# Mutating a nanobody against an SRPBCC family protein

The target is an SRPBCC family protein from an Actinomycetes bacterium.

Target sequence, possibly one domain of the protein: MPPRPSYRTFVVERHIGAPRVVVWETLLDFLFEVAHGYTVPGDPPPHGPGAEIHFRLGQWDLVERTLTLEPPWRRVYEIVAGAPVKLYQATTALRDDGDECLFVWSYLADIHNDGSSDDFLERARAAITAAADMVVARVQ

Starting nanobody, numbered sequentially along the chain: QVQLVETGGGLVQPGGSLRLSCTASGFTVDKKYATWYRQAPGKQRELVAVITKSGRSSNYTDSVRGRFTISRDNTKNMVYLQMNSLKPEDTAVYYCNVGKKSSWGQGTQVTVSS

Structure prediction before any mutation:
């Protein structure tokens, strides 16, 4: 078997001046709105495991599937189709910081060795960063 | 003019109950999360409870969890705090807030006397 390459990782952290339950609802509402709803609702509906969103990022038509939902602090999802990667799994997580919270959005990716993953991951890092900033801005 | 007015405070014996109300005028509460804070004499104002704008999720500081319930009625433009099993340590002025505001109203006094 070929040796396993090192995974590529990325992390965005933001301190948010609101309780994490507020940030949690804002995050889920944001994702639902950006996707124009779920193409497959999760269990429990709408956001639970199995929920799928379809959206376009640059030249890629992506399908994301929620793997784990642990309100009010952790969501794990993967890209199941459309991205030029062998694996892409991501987490949004919230941790209490007094009456406020720390918001963390991260991914782990296994890439193709032909360079096709690099442009995608550059766009994904920008997209996650922008999305995190939009969640921060929406919290009011 | 935009106002938040807290009502429903009073004097109650330990173990008693009170229901606080927060009435908004001049704006609607339905697009913002809501909070209750309290401030005891000589102490900093502390977050007591929060409810999301949808009303589907809430959270509480540990000392009141299981005893207090925050709720909202967006059709009446109201936020509530049901306070059960009150203790002398709950004595404070209680303030509501909608979103992140820079100013506070007068609040409503809750006194739990043993």
């Amino acid at each position: 078997m070929p040796p396993r390459p090192s995974y590529r990782t990325f992390v965005v952290e933001r301190h948010i001046g609101a309780p994490r339950v507020v940030v949690w609802e804002t995050l889920l509402d944001f994702l639902f709105e950006v996707a124009h709803g779920y193409t497959v609702p999760g269990d429990p509906p709408p956001h639970g495991p199995g929920a799928e969103i379809h959206f376009r990022l640059g030249q890629w038509d992506l399908v994301e599937r929620t793997l784990t939902l642990e309100p009010p602090w952790r969501r794990v999802y993967e890209i199941v189709a459309g991205a030029p990667v062998k694996l892409y799994q991501a987490t949004t997580a919230l941790r209490d910081d007094g009456d406020e919270c720390l918001f963390v959005w991260s991914y782990l990716a296994d890439i193709h060795n032909d360079g096709s993953s690099d442009d995608f991951l550059e766009r994904a890092r920008a997209a996650i960063t922008a999305a995190a900033d939009m969640v921060v801005a929406r919290v009011q | 003019q935009v106002q938040l007015v807290e009502t429903g405070g009073g004097l109650v014996q330990p173990g008693g109950s009170l229901r606080l109300s927060c009435t908004a005028s001049g704006f609607t509460v339905d697009k913002k999360y809501a909070t209750w804070y309290r401030q005891a004499p000589g102490k900093q104002r502390e977050l007591v409870a929060v409810i999301t704008k949808s009303g589907r999720s809430s959270n509480y500081t540990d000392s009141v969890r299981g005893r207090f319930t925050i709720s909202r009625d967006n059709t009446k433009n109201m936020v509530y705090l049901q306070m059960n099993s009150l203790k002398p340590e709950d004595t404070a002025v209680y303030y509501c807030n909608v979103g992140k505001k820079s100013s506070w109203g007068q609040g409503t006094q809750v006194t739990v006397s043993s």

All structures and outcomes here are computed rather than measured, with effects on binding inferred from how the predicted interfaces score.

## 1. Positions 32 and 99

The first variant changes binder lysine 32 to asparagine in CDR1 and glycine 99 to proline in CDR3. Predicted binding is essentially unchanged, and the starting design remains the reference.

Binder Lys32 only grazes target Gln140, and Asn32 has no lasting contact. Neither glycine nor proline at position 99 engages the target. Binder Lys100 now rests against target Gln140, which may make up for the small loss.

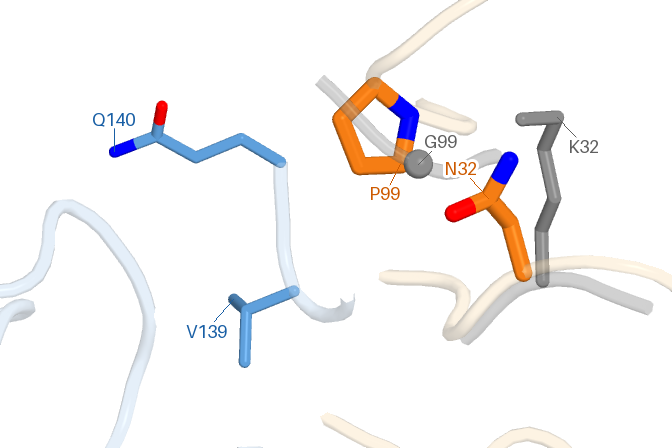
Lysine 32 to asparagine and glycine 99 to proline, with old side chains in gray, new ones in orange, and target Val139 and Gln140 in blue. Throughout, dashed lines are the polar contacts of just the one model drawn; the text follows the consensus of the predictions, so the two can differ.

## 2. Positions 33 and 56

Mutating binder tyrosine 33 to isoleucine in CDR1 and arginine 56 to glycine in CDR2 is predicted to weaken binding greatly. Neither mutation is kept.

In the reference, Tyr33 lies against target Ala18 and Val22, while Arg56 brushes target Glu25 and Asp29. The variant cannot be placed reliably, so its contacts are unknown. Isoleucine may fail to cover the nonpolar patch as a broad ring does, and glycine removes a positive charge near two acids while making the loop more flexible.

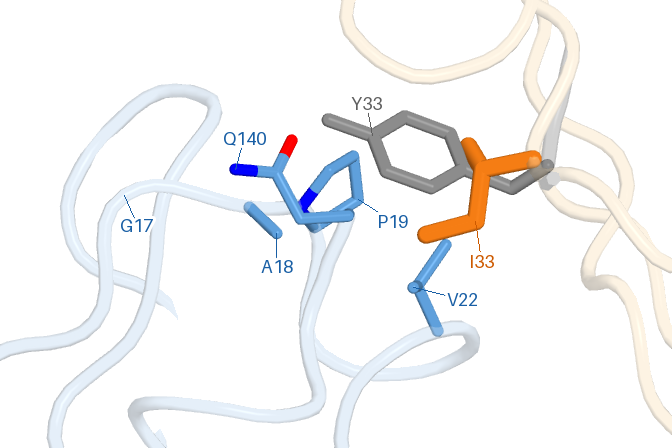
Tyrosine 33 to isoleucine, laid onto the reference pose, with target Gly17, Ala18, Pro19, Val22 and Gln140.

## 3. Positions 29 and 58

This variant takes binder valine 29 to isoleucine in CDR1 and serine 58 to leucine in CDR2. Predicted affinity increases greatly, and the variant becomes the reference.

Position 29 has no steady contact before or after. Leu58, unlike the serine, reaches target Arg20 and Val21, though only lightly. More happens elsewhere: binder Tyr33 forms a backbone-to-backbone hydrogen bond with target Gln140, binder Tyr37 hydrogen-bonds to target Asp99, and binder Leu47 settles against target Pro19. The benefit may therefore come indirectly from how the nanobody sits, and it cannot be assigned to either mutation alone.

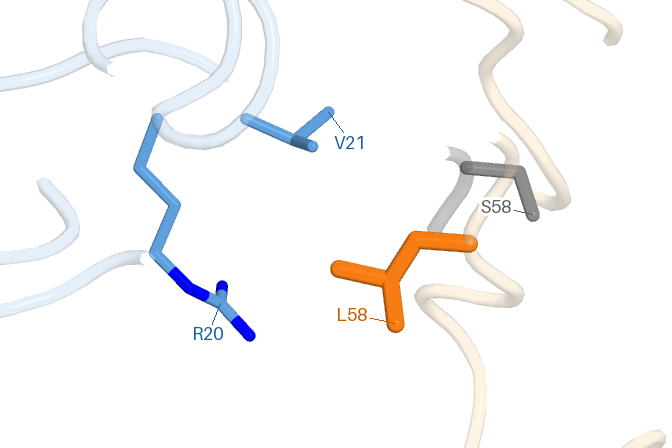
Serine 58 to leucine, beside target Arg20 and Val21.

## 4. Positions 55 and 58

Within CDR2, binder glycine 55 goes to serine and leucine 58 to threonine. The modelled interaction gets stronger, so both mutations join Ile29 in a new reference.

The contacts do not explain this gain. Neither new residue steadily touches the target, binder Tyr37 loses its bond to target Asp99, and binder Tyr60 lets go of target Pro19 and Arg20. Serine might restrain the loop and threonine might suit the local backbone, but both ideas are conjecture.

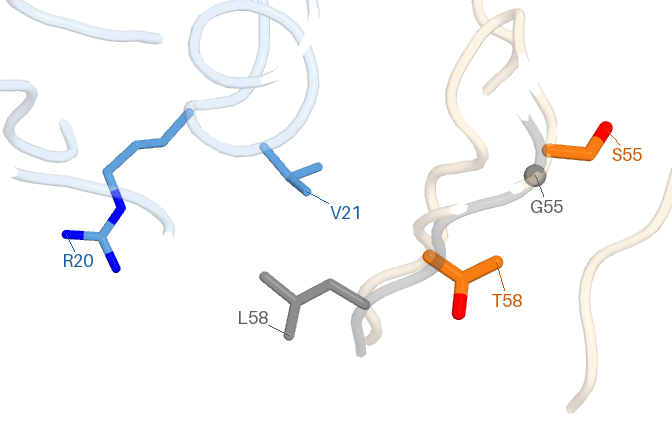
Leucine 58 to threonine and glycine 55 to serine, with target Arg20 and Val21.

## 5. Positions 31 and 35

Two CDR1 mutations, lysine 31 to tyrosine and threonine 35 to methionine, give a variant that is far inferior by the score. The reference stands.

The original residues make only glancing contacts, Lys31 with target Gln140 and Thr35 with target Pro19. No dependable pose emerges for the variant. Both replacements are bulkier, so crowding is a possible cause: a lightly engaged position does not necessarily have room to spare.

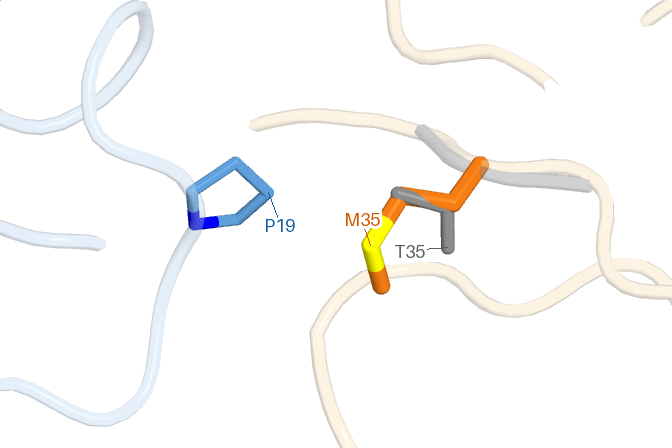
Threonine 35 to methionine, laid onto the reference pose, near target Pro19.

## 6. Positions 50 and 56

Next, binder valine 50 changes to leucine and arginine 56 to lysine, both in CDR2. Predicted binding is sharply reduced, and the pair is discarded.

Val50 nestles against target Pro19 and Val21, whereas Arg56 only skims target Glu25 and Asp29. The variant's placement is too uncertain to read new contacts. Lysine preserves the charge of a peripheral residue, so the longer leucine disturbing a close hydrophobic fit seems the likelier cause, although it is not tested alone.

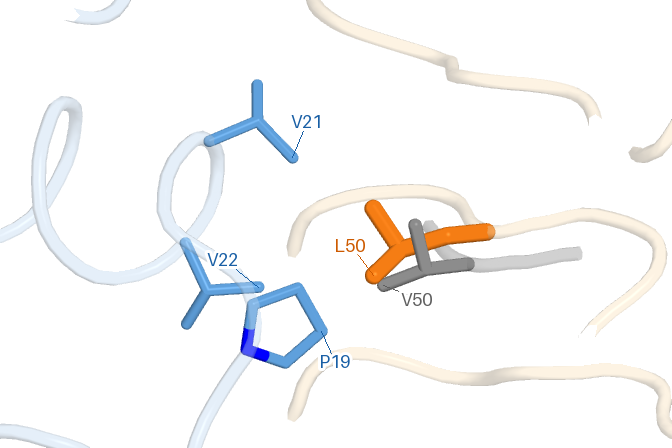
Valine 50 to leucine, with target Pro19, Val21 and Val22.

## 7. Positions 57 and 99

With binder serine 57 mutated to alanine in CDR2 and glycine 99 to aspartate in CDR3, predicted affinity decreases. The reference is retained.

Alanine keeps the serine's faint contact with target Val21, while the new aspartate loses the glycine's light touch on target Gln140. Binder Lys32 and Tyr33 also lose their contacts with that glutamine. A salt bridge from binder Lys100 to target Glu100 and a hydrogen bond from binder Tyr37 to target Asp99 appear, but apparently do not compensate.

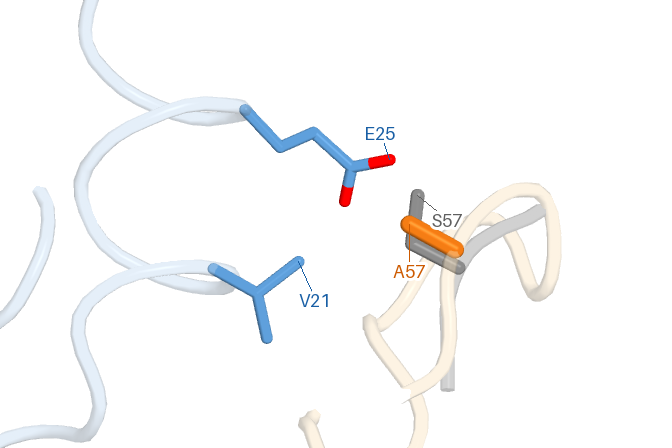
Serine 57 to alanine, near target Val21 and Glu25.

## 8. Positions 57 and 59

Changing binder serine 57 to tyrosine and asparagine 59 to glutamine, both in CDR2, is predicted to strengthen binding. This variant becomes the reference.

Both old residues merely brush target Val21. Tyr57 now spreads across Val21, Trp24 and Glu25 on the target helix and hydrogen-bonds to Trp24. Gln59, one methylene longer than asparagine, lies against target Arg20 and Val21 and hydrogen-bonds to their backbone.

The added surface and bonds plausibly outweigh what is lost, namely the contacts of binder Lys32 and the Tyr33 backbone with target Gln140, and of binder Thr52 with target Val22.

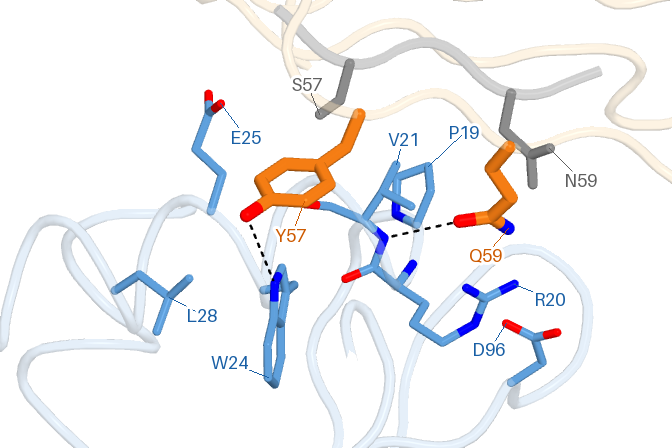
Serine 57 to tyrosine and asparagine 59 to glutamine, with target residues including Arg20, Val21, Trp24 and Glu25.

## 9. Positions 52 and 57

Here binder threonine 52 goes to isoleucine and tyrosine 57 to arginine in CDR2. The modelled interaction gets much weaker, and neither is carried forward.

Thr52 touches target Val21 and Glu25 and hydrogen-bonds to the latter. Isoleucine has no hydroxyl and keeps only the packing against Glu25. Arg57 forms a salt bridge with that glutamate but gives up the tyrosine's hold on target Val21 and Trp24.

The pose also shifts. Despite some new contacts elsewhere, binder Leu47 loses its packing against target Asp99, Val50 leaves target Pro19, and the Lys53 backbone releases target Glu25.

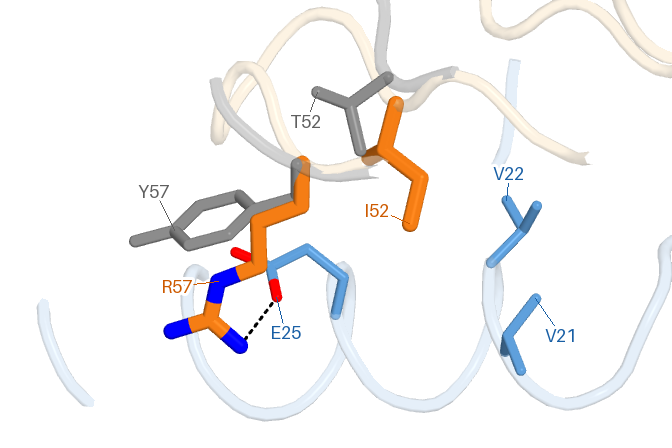
Tyrosine 57 to arginine and threonine 52 to isoleucine, with the old binder laid onto the new pose beside target Val21, Val22 and Glu25.

## 10. Positions 33 and 57

Binder tyrosine 33 is mutated to alanine and tyrosine 57 to aspartate. Predicted affinity decreases steeply, leaving the reference in place.

Tyr33 covers target Pro19 and Val22, but the small alanine scarcely reaches Val22. Asp57 keeps none of the tyrosine's contacts and brings a negative charge toward an acidic helix. Binder Lys53 gains packing against target Glu25, probably a poor trade for two aromatic rings.

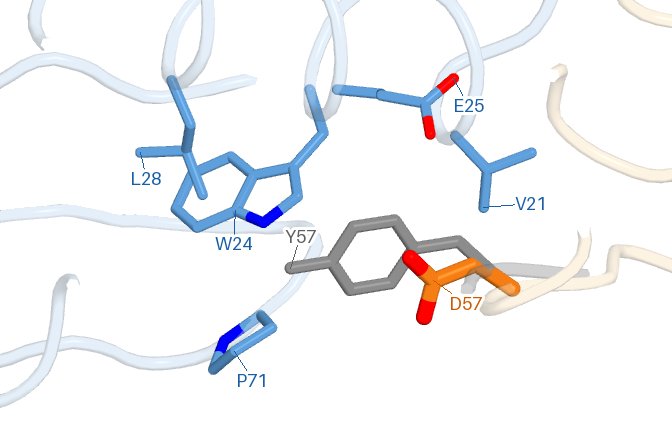
Tyrosine 57 to aspartate, with target Val21, Trp24, Glu25, Leu28 and Pro71.

## 11. Positions 33 and 57

At the same binder sites, tyrosine 33 goes to lysine and tyrosine 57 to arginine. By the score this variant is far inferior, and it is set aside.

The prediction offers no trustworthy pose, so only the old contacts can guide an explanation. The tyrosines cover largely nonpolar surface, including target Pro19, Val21, Val22 and Trp24. Flexible, charged side chains probably replace flat rings poorly there, even when they are long enough to reach.

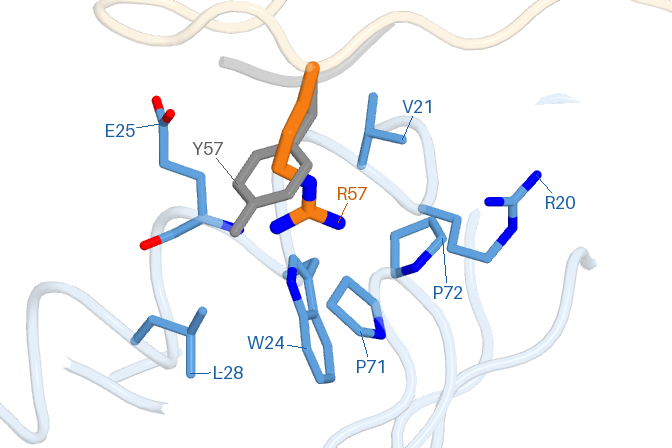
Tyrosine 57 to arginine, laid onto the reference pose, with target residues including Val21, Trp24 and Glu25.

## 12. Positions 53 and 57

When binder lysine 53 changes to aspartate and tyrosine 57 to histidine in CDR2, predicted binding is reduced. The reference stays.

Lys53 bonds to target Glu25 through its backbone, whereas Asp53 puts a negative side chain close to that acid. His57 lies against target Trp24 and Glu25 and hydrogen-bonds to Glu25, but lacks the tyrosine's contact with Val21 and its bond to Trp24. Charge repulsion and the smaller ring could both contribute.

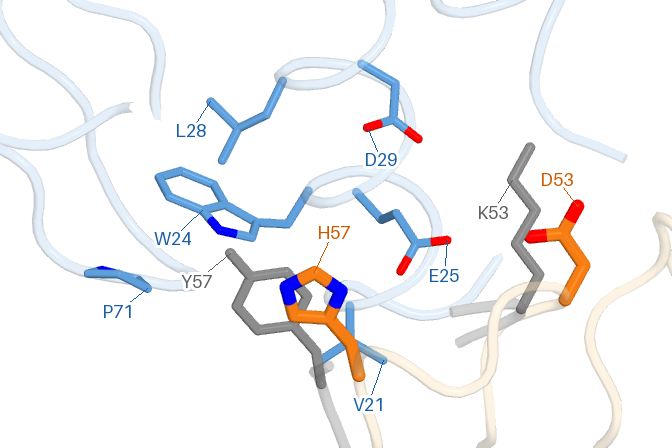
Tyrosine 57 to histidine and lysine 53 to aspartate, with target residues including Val21, Trp24, Glu25 and Asp29.

## 13. Positions 54 and 57

This variant combines binder serine 54 to glycine with tyrosine 57 to arginine. The CDR2 pair is predicted to weaken binding and is not adopted.

This time Arg57 does lie along target Val21, Trp24 and Glu25, with a salt bridge to Glu25 but no hydrogen bond to Trp24. Glycine loses the serine's hydrogen bond to target Glu25, and the bond from the binder's Lys53 backbone goes too. A salt bridge seems insufficient to replace this set of well-placed hydrogen bonds.

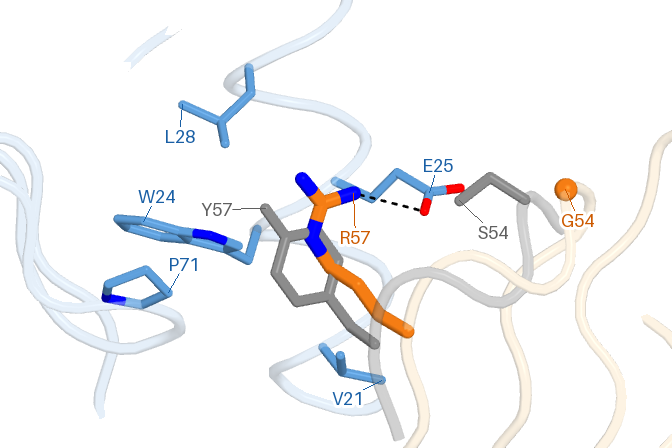
Tyrosine 57 to arginine and serine 54 to glycine, with target Val21, Trp24, Glu25, Leu28 and Pro71.

## 14. Positions 56 and 59

Mutating binder arginine 56 to leucine and glutamine 59 to asparagine in CDR2 leaves predicted binding about the same. The reference does not change.

Leucine grazes target Glu25 just as arginine does, suggesting that the charge at 56 is dispensable. Asn59 still touches target Val21 but loses the glutamine's bonds to the target backbone. Binder Tyr33 regains its backbone bond with target Gln140 and binder Thr52 returns to target Val22, perhaps balancing the loss.

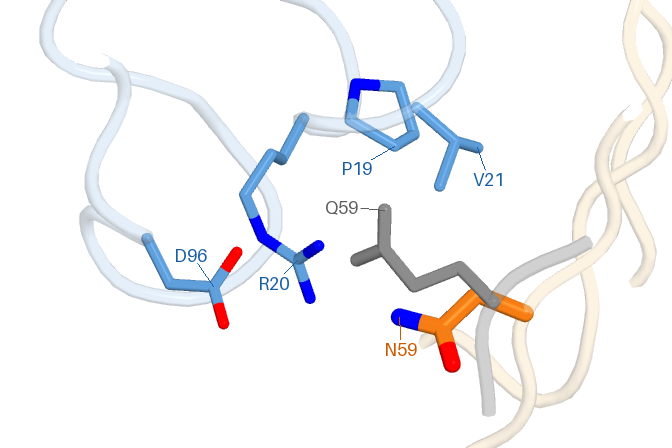
Glutamine 59 to asparagine, with target Pro19, Arg20, Val21 and Asp96.

## 15. Positions 54 and 100

Binder serine 54 goes to phenylalanine in CDR2 and lysine 100 to arginine in CDR3. The modelled interaction gets weaker, so both are dropped.

Phenylalanine cannot supply the serine's hydrogen bond to target Glu25, and it only skims that residue and target Asp29. Arg100 rests on target Val139, whereas the lysine rests on target Gln140. Both variants that remove the Ser54 hydroxyl fare worse, which suggests that it matters, though each carries a second mutation.

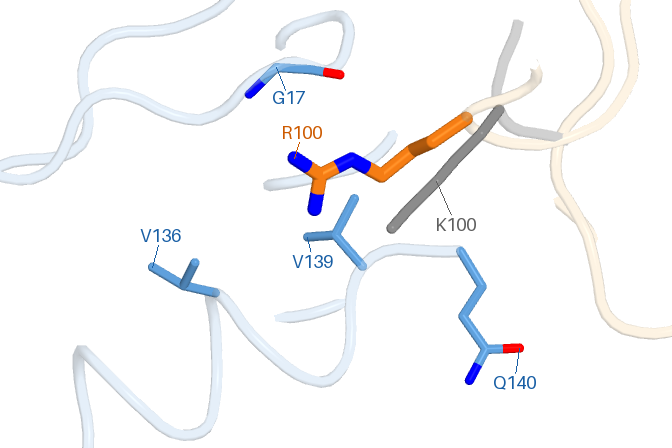
Lysine 100 to arginine, with target Gly17, Val136, Val139 and Gln140.

## 16. Positions 31 and 59

With binder lysine 31 changed to glycine and glutamine 59 to asparagine, predicted affinity holds roughly level. The reference is kept.

Lys31 has no lasting contact in this reference, and Gly31 just reaches target Gln140. Asn59 again keeps only packing against target Val21, while binder Tyr33 recovers its backbone bond to target Gln140. Two variants now tolerate asparagine at 59, hinting that Tyr57 supplies more of the gain in variant 8.

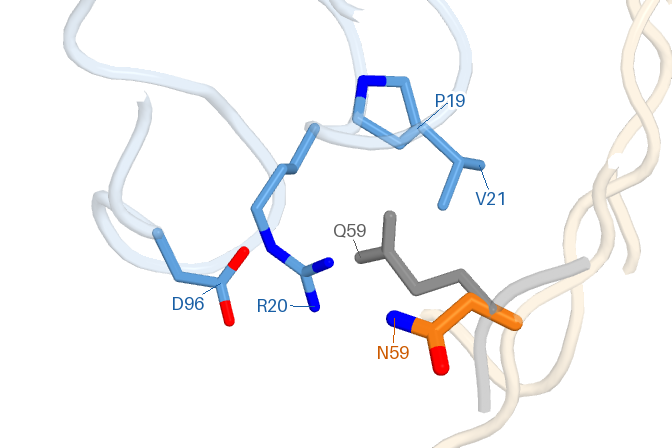
Glutamine 59 to asparagine, beside target Pro19, Arg20, Val21 and Asp96.

## 17. Positions 57 and 58

Changing binder tyrosine 57 to aspartate and threonine 58 to histidine in CDR2 yields a variant that is inferior by the score. Neither mutation is retained.

Histidine, like threonine, makes only slight contact with target Val21. Aspartate forfeits the ring's packing on the helix and its hydrogen bond to target Trp24, and sits near the like charge of target Glu25. The contacts thus point to position 57 as the likelier cause.

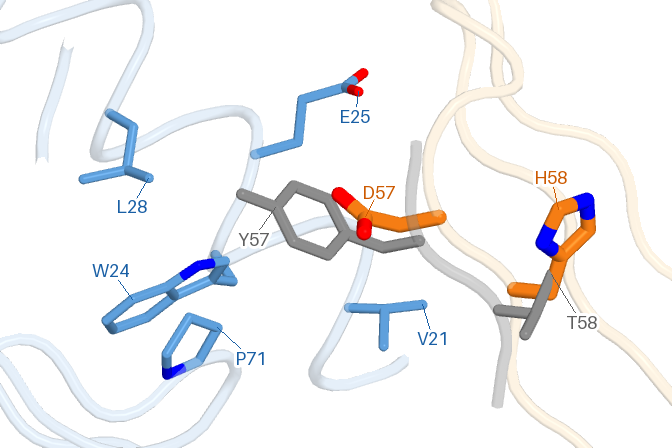
Tyrosine 57 to aspartate and threonine 58 to histidine, with target Val21, Trp24, Glu25, Leu28 and Pro71.

## The final design and what the target wants

The best design is variant 8, which has a confidently modelled interface and far higher predicted affinity than the start. It carries valine 29 to isoleucine, glycine 55 to serine, serine 57 to tyrosine, serine 58 to threonine and asparagine 59 to glutamine.

Final sequence: QVQLVETGGGLVQPGGSLRLSCTASGFTIDKKYATWYRQAPGKQRELVAVITKSSRYTQYTDSVRGRFTISRDNTKNMVYLQMNSLKPEDTAVYYCNVGKKSSWGQGTQVTVSS

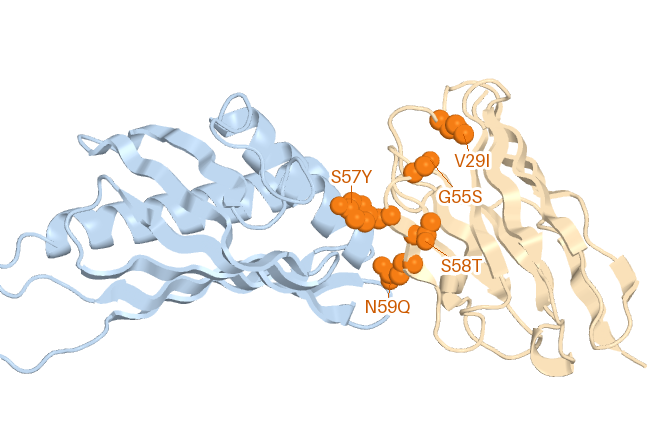
The whole final complex, with the target in pale blue, the binder in pale orange and side chains that differ from the start as orange spheres.

Because the mutations come in pairs, preferences at single positions are inferences. The predictions favor a binder that covers the target's nonpolar surface from Pro19 to Trp24. That means an aromatic Tyr33 on target Pro19 and Val22, a compact Val50 on target Pro19 and Val21, and Tyr57 lying along the helix with a hydrogen bond to target Trp24. They also favor hydrogen bonds to target Glu25 from the binder's small hydroxyl residues Thr52 and Ser54 and from its Lys53 backbone.

Around this core, binder framework residue Leu47 meets target Asp99, and binder Lys100 meets target Gln140. Binder Gln59 reaches the target backbone, although asparagine appears to serve about as well. Ile29, Ser55 and Thr58 accompany predicted gains without much direct contact.

The predictions disfavor variants that trade either contact tyrosine for a smaller or charged residue, add bulk at binder positions 35 or 50, remove the hydroxyls at 52 or 54, or put an acid at 53 or 57, close to target Glu25.